Antibody Fv variants against a MazF family transcriptional regulator

Target, a bacterial MazF family transcriptional regulator: MRRGEIYRTREAAPERGHKPGYYVVVSRDFIAAHDQIATVVCAPVYSEVLGIPTEIILEPAQGVHHRSAVRCDFLMLMFKSRLTSLVGALSSTKLRDLDLALRIALDLEVPR

Starting Fv, with heavy (H:) and light (L:) chains each numbered sequentially: VH: QITLKESGPTLVKPTQTLTLTCTFSGFSLATWFFIASWIRQPPGKALEWLASIHTDDKKWYNPSLKSRLTVTKDTSKNQVVLTMTNMDPVDTATYYCARQATLSFAYWGQGTLVTVSS VL: DIQMTQSPSSLSTSVGDRVTITCRASQDIPFELAWYQQKPGKAPKLLIYDGKDLDSGVASRFSGSGSGTDFTFTISSLQPEDVATYFCQQTFSDTRTFGQGTKLEIK

Predicted complex (target, then binder):
């Protein structure tokens, strides 16, 4: 498991209308890849695009069915065991977008 | 727009090795995550999944055909290649390449008919 | 391997009618099922993934339902362009398996 990978859960999420959830791993690789660390921080993927600076837009090139948004304002801690299927990964360009979106979402200093 | 196209021989003799190439357009295999697959369909019959290949070079094969199949990728040519050994007339089918969106085959090539006969 | 059994194998009905096709899995596959449309001489087209979700650009008259082992594909009002063979496919196992297909015709 690495930062920027997109995982699908098999379990229905009540907040998603009883269908699988899609999540981007945002924790640094030391946490994500560590066998003895059971949890990882993720950003959820939603089909609704709000058009705000804390979203990363996903296109079919990243492995989704349609245009979607990684919502960095809704970070969540997840058990790695819930992230059962690897379905995509962010490109290097999208990873840089993720870095910026996370800084904005957490009110951190933004590079010029 | 993402498109896939199969290429290779349309006629193969029994015992020969089939090599098919899938060429991607509008999508870079060197840049993007992908899972690509080969599926065949004998005339008038069901689809049969053959093999899949992942960006990480992980590969899966249909267990009933595994000894005869090899799937590889050449990201510099934007291609995925299927090799199938010891062809037999029962292997006559249309061969498709496909790309997954999440876990489903959302993108398909047009298919190529491969006939195996003496 | 997970066996997928479709019913019926063929169906003939009128434009505007409701069409129902069923698919049964040999084991529990929660909602990990896709539906494809295939017209003669053409590649399959993905219609539905994860049991009920429409792929991009798919008309709203198509729908899927069910979970576990029993799944249903529905066309709410048959159109002339819907004449095709329809296949289900499980996505639960890496060894993807397909139903045998249902040929849909207009009377």
């Amino acid at each position: 498991m690495r930062r920027g990978e997109i995982y699908r859960t098999r379990e229905a999420a009540p907040e998603r209308g009883h269908k699988p959830g899609y999540y981007v791993v945002v924790s640094r690789d030391f946490i994500a890849a560590h066998d003895q660390i059971a949890t990882v921080v993720c950003a959820p993927v939603y089909s609704e695009v709000l058009g705000i600076p804390t979203e990363i837009i996903l296109e079919p090139a990243q492995g989704v069915h349609h245009r979607s948004a990684v919502r960095c304002d809704f970070l969540m801690l997840m058990f790695k065991s819930r992230l059962t299927s690897l379905v995509g990964a962010l490109s290097s360009t999208k990873l840089r977008d993720l870095d910026l979106a996370l800084r904005i979402a957490l009110d951190l200093e933004v590079p010029r | 727009q993402i498109t896939l196209k199969e290429s290779g021989p349309t006629l193969v003799k029994p015992t020969q090795t089939l090599t098919l190439t899938c060429t991607f357009s509008g999508f870079s295999l060197a840049t993007w995550f992908f899972i690509a697959s080969w599926i065949r369909q004998p005339p008038g019959k069901a689809l049969e999944w053959l093999a899949s290949i992942h960006t990480d070079d992980k590969k899966w094969y249909n267990p009933s055909l595994k000894s005869r199949l090899t799937v590889t990728k050449d990201t510099s040519k934007n291609q995925v290649v299927l090799t199938m050994t010891n062809m037999d007339p029962v292997d006559t089918a249309t061969y498709y390449c496909a790309r997954q969106a999440t876990l489903s085959f959302a993108y398909w090539g047009q298919g190529t008919l491969v006939t195996v006969s003496s | 391997d997970i066996q997928m059994t479709q019913s019926p194998s063929s169906l003939s009905t009128s434009v505007g009618d409701r069409v129902t096709i069923t698919c049964r899995a040999s084991q529990d596959i929660p909602f990990e099922l896709a539906w494809y449309q295939q017209k003669p001489g053409k590649a399959p087209k993905l219609l539905i993934y994860d049991g009920k979700d429409l792929d991009s650009g798919v008309a709203s008259r198509f729908s899927g339902s069910g979970s576990g082992t029993d799944f249903t594909f529905t066309i709410s009002s048959l159109q002339p362009e819907d004449v095709a063979t329809y296949f289900c496919q499980q996505t639960f196992s890496d060894t993807r398996t397909f139903g045998q297909g249902t040929k849909l015709e207009i009377k």

All structures and binding effects described here were computed, and none was measured.

1. Phenylalanine in place of L:Asp50, in CDR-L2, was predicted to weaken binding relative to the starting Fv. It traded a small acid for an aromatic ring, but neither Fv could be placed reliably on the target, so contacts could not explain the loss.

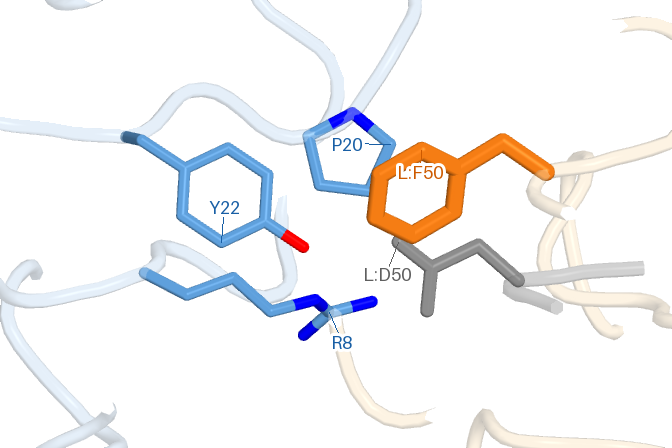
Phenylalanine (orange) in place of L:Asp50 (gray), with target Arg8, Pro20 and Tyr22 (blue). Dashes in these pictures mark polar contacts in a single prediction; the text follows the consensus of the predictions, so the two can differ.

2. Leucine in place of L:Glu32, in CDR-L1, gave a predicted loss. Again an acid became hydrophobic, which hinted that negative charge was useful here, though the binding geometry remained uncertain.

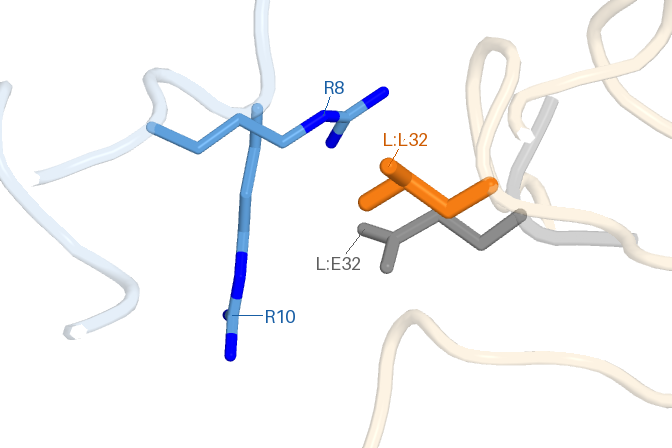
Leucine in place of L:Glu32, with target Arg8 and Arg10.

3. With histidine in place of H:Ala101, in CDR-H3, predicted affinity was lower. The ring may have been harder to accommodate than a methyl group, but there was no dependable complex in which to check.

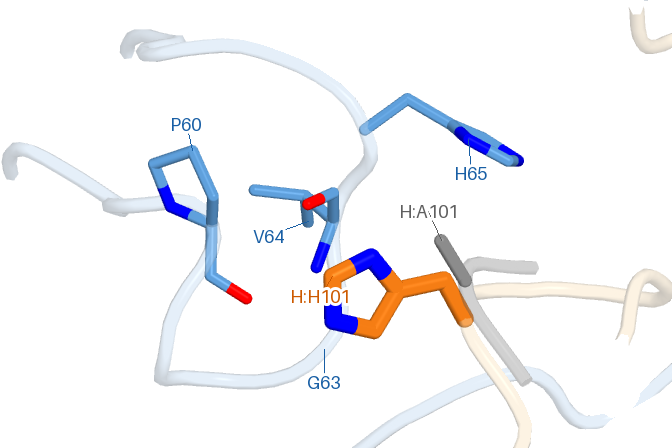
Histidine in place of H:Ala101, with target Pro60, Gly63, Val64 and His65.

4. Asparagine in place of L:Asp50 made the Fv less likely to bind, by the model. Contacts were still unresolved, but asparagine is close to aspartate in size, so the missing charge was a plausible cause. The starting Fv remained the working design.

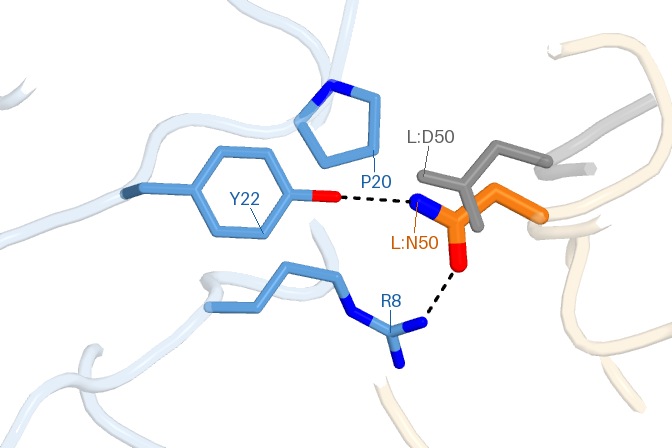
Asparagine in place of L:Asp50, with target Arg8, Pro20 and Tyr22.

5. Glycine in place of H:Thr102, in CDR-H3, produced a large predicted gain. The Fv now took a well-defined position, with the glycine backbone hydrogen-bonded to the backbone of target Gly63. Removing the branched side chain probably let the two loops approach closely. This variant became the working design.

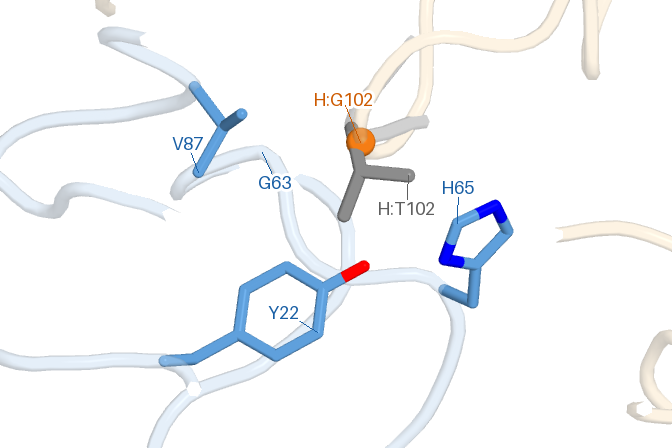
Glycine in place of H:Thr102, with target Tyr22, Gly63, His65 and Val87.

6. Asparagine in place of H:Leu103, aspartate in place of L:Glu32 and alanine in place of L:Tyr49 were together predicted to weaken binding. In CDR-H3, leucine had rested against target Arg8, Ser85 and Val87, whereas asparagine reached only Arg8. The shorter acid kept its salt bridges to target Arg8 and Arg10. Alanine still touched target His65 but lost the framework tyrosine's hydrogen bond to His66. No single substitution could be blamed.

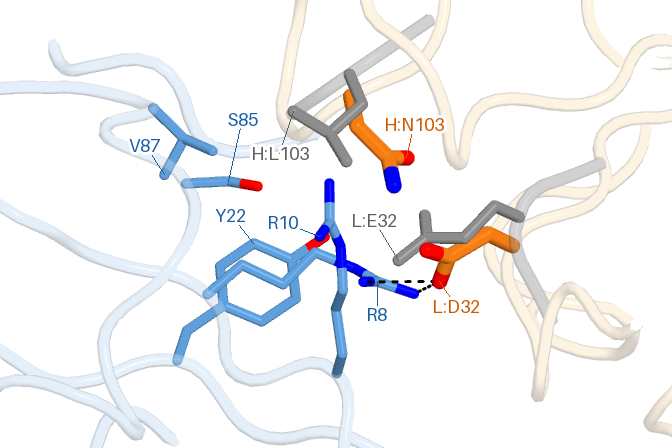
Asparagine in place of H:Leu103 and aspartate in place of L:Glu32, with target Arg8, Arg10, Ser85 and Val87.

7. Glutamate in place of H:Gly102 lowered predicted affinity. It kept the backbone bond to target Gly63, lay against Tyr22, Val64, His65 and Val87, and hydrogen-bonded to Tyr22 and the His65 backbone. The cost of fitting a charged side chain into a tight, partly hydrophobic space may have outweighed these additions. L:Lys52 also came close to the like charge of target Lys19.

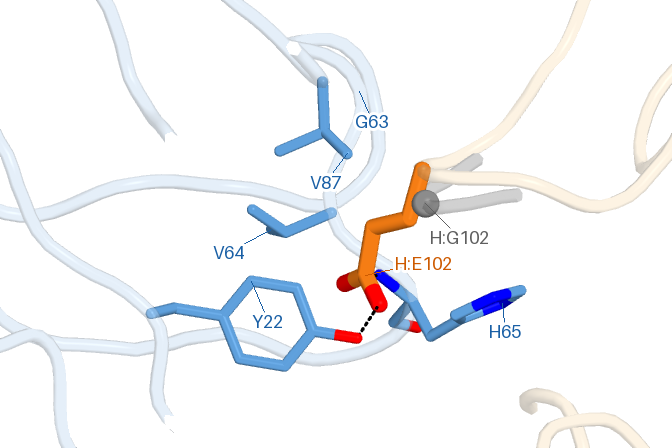
Glutamate in place of H:Gly102, with target Tyr22, Gly63, Val64, His65 and Val87.

8. Phenylalanine in place of H:Tyr107, arginine in place of L:Glu32 and leucine in place of L:Phe92 brought a large predicted loss. The Fv no longer had a reliable placement. Previously, the CDR-H3 tyrosine had only grazed target Pro60, the glutamate had paired with Arg8 and Arg10, and the CDR-L3 phenylalanine had held Arg10 through packing and a backbone hydrogen bond. Charge reversal beside those arginines was a likely contributor, though it was not tested alone.

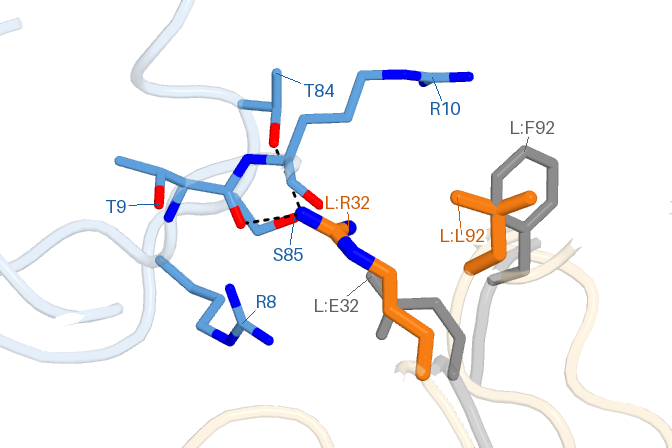
Arginine in place of L:Glu32 and leucine in place of L:Phe92, with target Arg8, Thr9, Arg10 and Ser85.

9. With aspartate in place of L:Phe31, in CDR-L1, the Fv was predicted to bind more tightly. The ring had leaned on target Ala12 and Pro20, while the acid formed a salt bridge with Arg8. L:Glu32 also settled against target Arg10, and L:Asp50 against Arg8. This basic patch apparently suited a complementary charge better than a hydrophobic ring, and the substitution was kept.

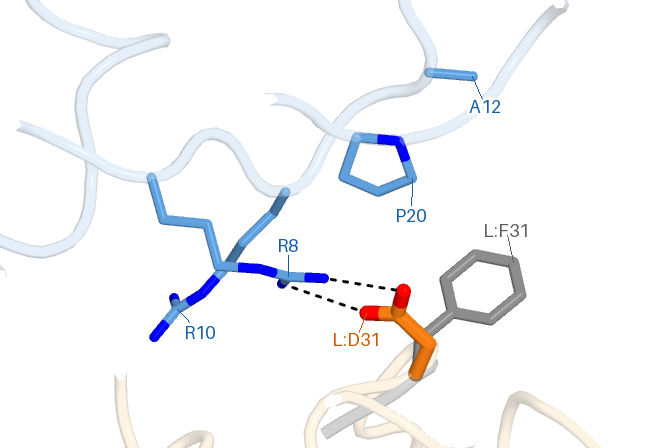
Aspartate in place of L:Phe31, with target Arg8, Arg10, Ala12 and Pro20.

10. Arginine in place of H:His54, in CDR-H2, raised predicted affinity and entered the working design. Old and new side chains both lay against target Leu86, and the salt bridge from H:Asp56 to target Arg2 disappeared. The contacts did not account for the gain.

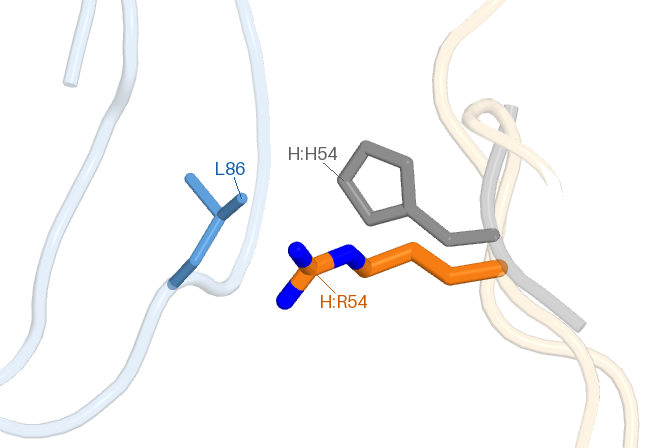
Arginine in place of H:His54, with target Leu86.

11. Proline in place of H:Phe27, in CDR-H1, left predicted affinity about the same. The smaller ring preserved the contact with target Ala61, in a helix, and H:Ile2 picked up neighbouring Pro60. An aromatic side chain seemed unnecessary here, but the substitution was not carried forward.

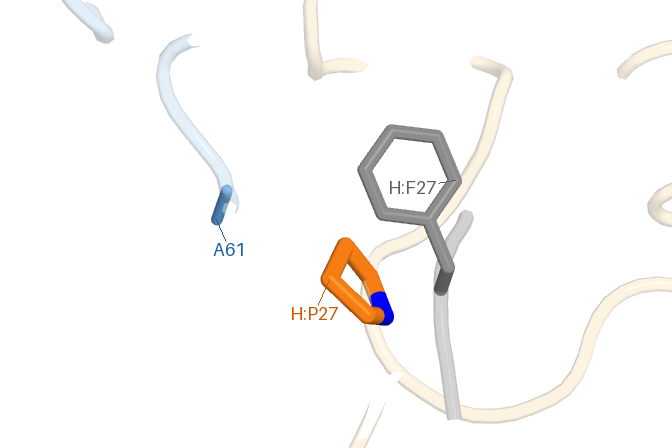
Proline in place of H:Phe27, with target Ala61.

12. Proline in place of L:Tyr49 was predicted to weaken binding greatly. Contact with target His65 survived, but the hydrogen bond to His66 did not. Adjacent L:Asp50 also lost its packing against target Arg8 and its hydrogen bond to Tyr22, suggesting that proline distorted the backbone leading into CDR-L2.

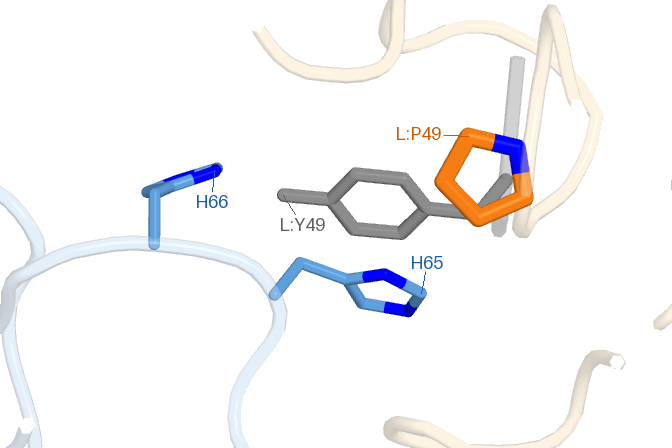
Proline in place of L:Tyr49, with target His65 and His66.

13. Methionine in place of H:Phe33, in CDR-H1, resulted in a predicted loss. Either residue covered the target strand from Leu86 to Ala89, and H:Trp32 even gained contact with target Gln62. No missing contact explained the result, although a flat, rigid ring may fit that strand better than a flexible chain.

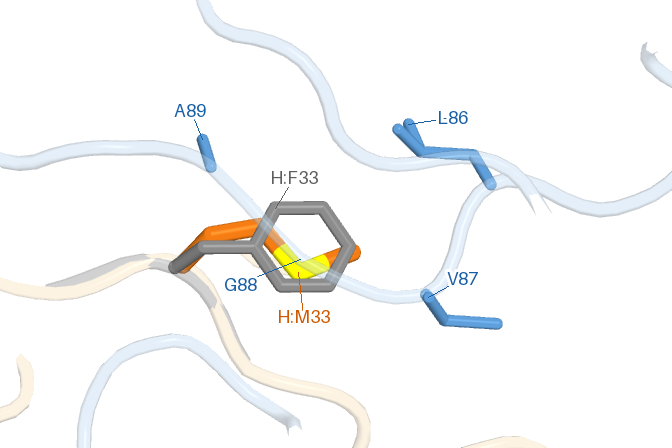
Methionine in place of H:Phe33, with target Leu86, Val87, Gly88 and Ala89.

14. Tyrosine in place of L:Phe92 made no appreciable difference to predicted binding. The residue still packed against target Arg10 and hydrogen-bonded to it through its own backbone. The added hydroxyl found no new partner, and the working design kept phenylalanine.

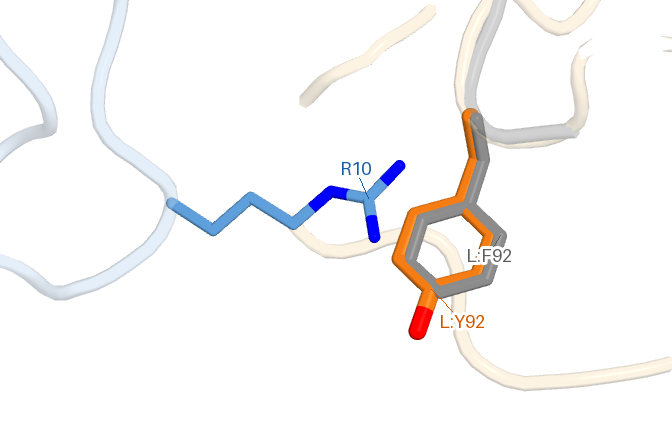
Tyrosine in place of L:Phe92, with target Arg10.

15. Aspartate in place of H:Trp32, tyrosine in place of L:Pro30 and aspartate in place of L:Lys52 were together predicted to strengthen binding. In CDR-H1, tryptophan's packing against target Ala61 and Ser91 dwindled to a marginal touch on Ala61, and H:Phe27 lost contact with that alanine. In CDR-L1, tyrosine lay against target Arg10 and Glu11, where proline had made no lasting contact. In CDR-L2, a lysine brushing target Lys19 gave way to a salt bridge with it. The light-chain contacts plausibly outweighed the lost packing, but the effects were not separated. All three substitutions were kept.

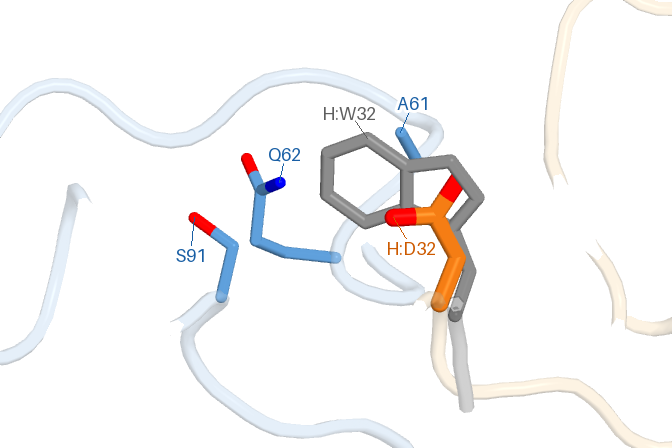
Aspartate in place of H:Trp32, with target Ala61, Gln62 and Ser91.

16. With asparagine in place of L:Asp31, asparagine in place of L:Tyr49 and threonine in place of L:Asp50, predicted affinity was far lower. L:Asn31 stayed against target Pro20 but offered Arg8 a hydrogen bond instead of a salt bridge. L:Asn49 hydrogen-bonded to target His65 rather than His66. L:Thr50 scarcely reached target Arg8, giving up that salt bridge and the hydrogen bond to Tyr22. Removing negative charge around Arg8 probably contributed to the combined loss.

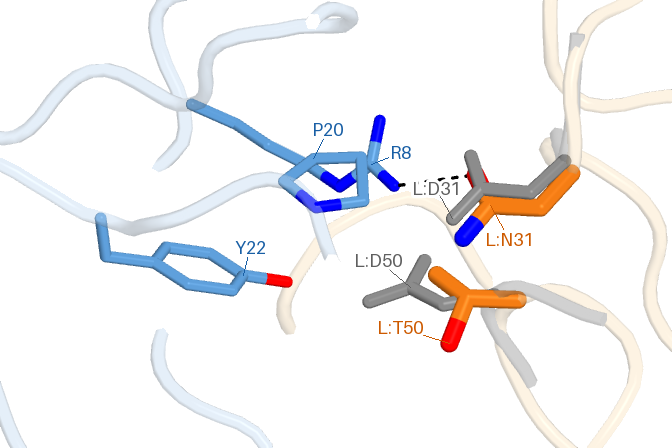
Asparagine in place of L:Asp31 and threonine in place of L:Asp50, with target Arg8, Pro20 and Tyr22.

17. A variant with phenylalanine in place of H:Leu103, glycine in place of L:Asp52 and isoleucine in place of L:Phe92 was predicted to bind much more weakly. Leucine by now touched only target Arg8, and the new ring added Ser85 and Val87. However, glycine lost the salt bridge to target Lys19, and isoleucine touched Arg10 without the backbone hydrogen bond. CDR-L1 also loosened: L:Tyr30 left target Glu11, L:Asp31 left Pro20, and L:Glu32 lost its salt bridge to Arg8. These effects could not be assigned to any one substitution.

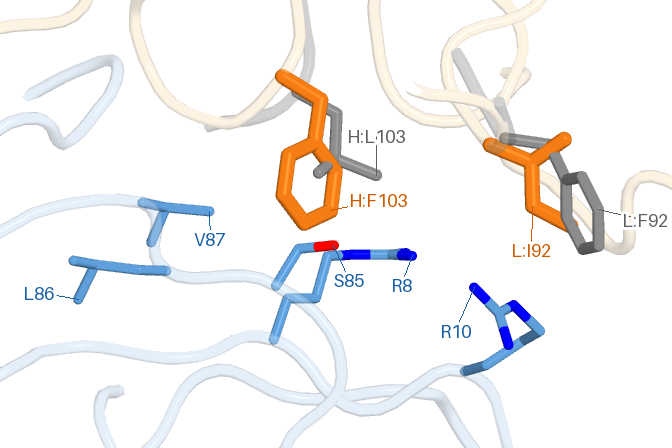
Phenylalanine in place of H:Leu103 and isoleucine in place of L:Phe92, with target Arg8, Arg10, Ser85 and Val87.

The best design overall was variant 15, a large predicted gain over the start. It carried H:Asp32, H:Arg54, H:Gly102, L:Tyr30, L:Asp31 and L:Asp52.

Its sequence: VH: QITLKESGPTLVKPTQTLTLTCTFSGFSLATDFFIASWIRQPPGKALEWLASIRTDDKKWYNPSLKSRLTVTKDTSKNQVVLTMTNMDPVDTATYYCARQAGLSFAYWGQGTLVTVSS VL: DIQMTQSPSSLSTSVGDRVTITCRASQDIYDELAWYQQKPGKAPKLLIYDGDDLDSGVASRFSGSGSGTDFTFTISSLQPEDVATYFCQQTFSDTRTFGQGTKLEIK

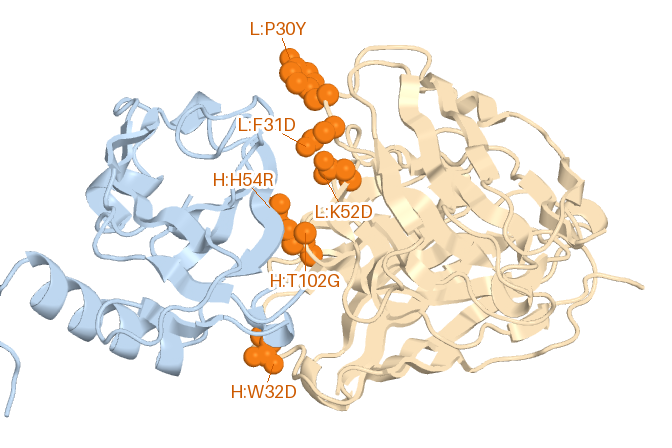
The whole final complex, with the target pale blue, the Fv pale orange and side chains that differ from the start as orange spheres.

The predictions favored an acidic light chain facing the target's basic residues: L:Asp31, L:Glu32 and L:Asp50 around Arg8, L:Glu32 also at Arg10, and L:Asp52 and L:Asp53 at Lys19. Aromatic residues complemented these, with L:Tyr49 at target His65 and His66, and with L:Tyr30 and either phenylalanine or tyrosine at L:92 against target Arg10.

On the heavy chain, they favored small residues in CDR-H3, where H:Ala101 and H:Gly102 hydrogen-bonded through their backbones to target His65 and Gly63. They also favored the H:Phe33 ring along the target's Leu86 to Ala89 strand and, for unclear reasons, arginine at H:54. They argued against neutralizing or reversing the light-chain acids, enlarging H:101 or H:102, and placing proline at L:49 or methionine at H:33. Added contacts alone did not ensure higher predicted affinity.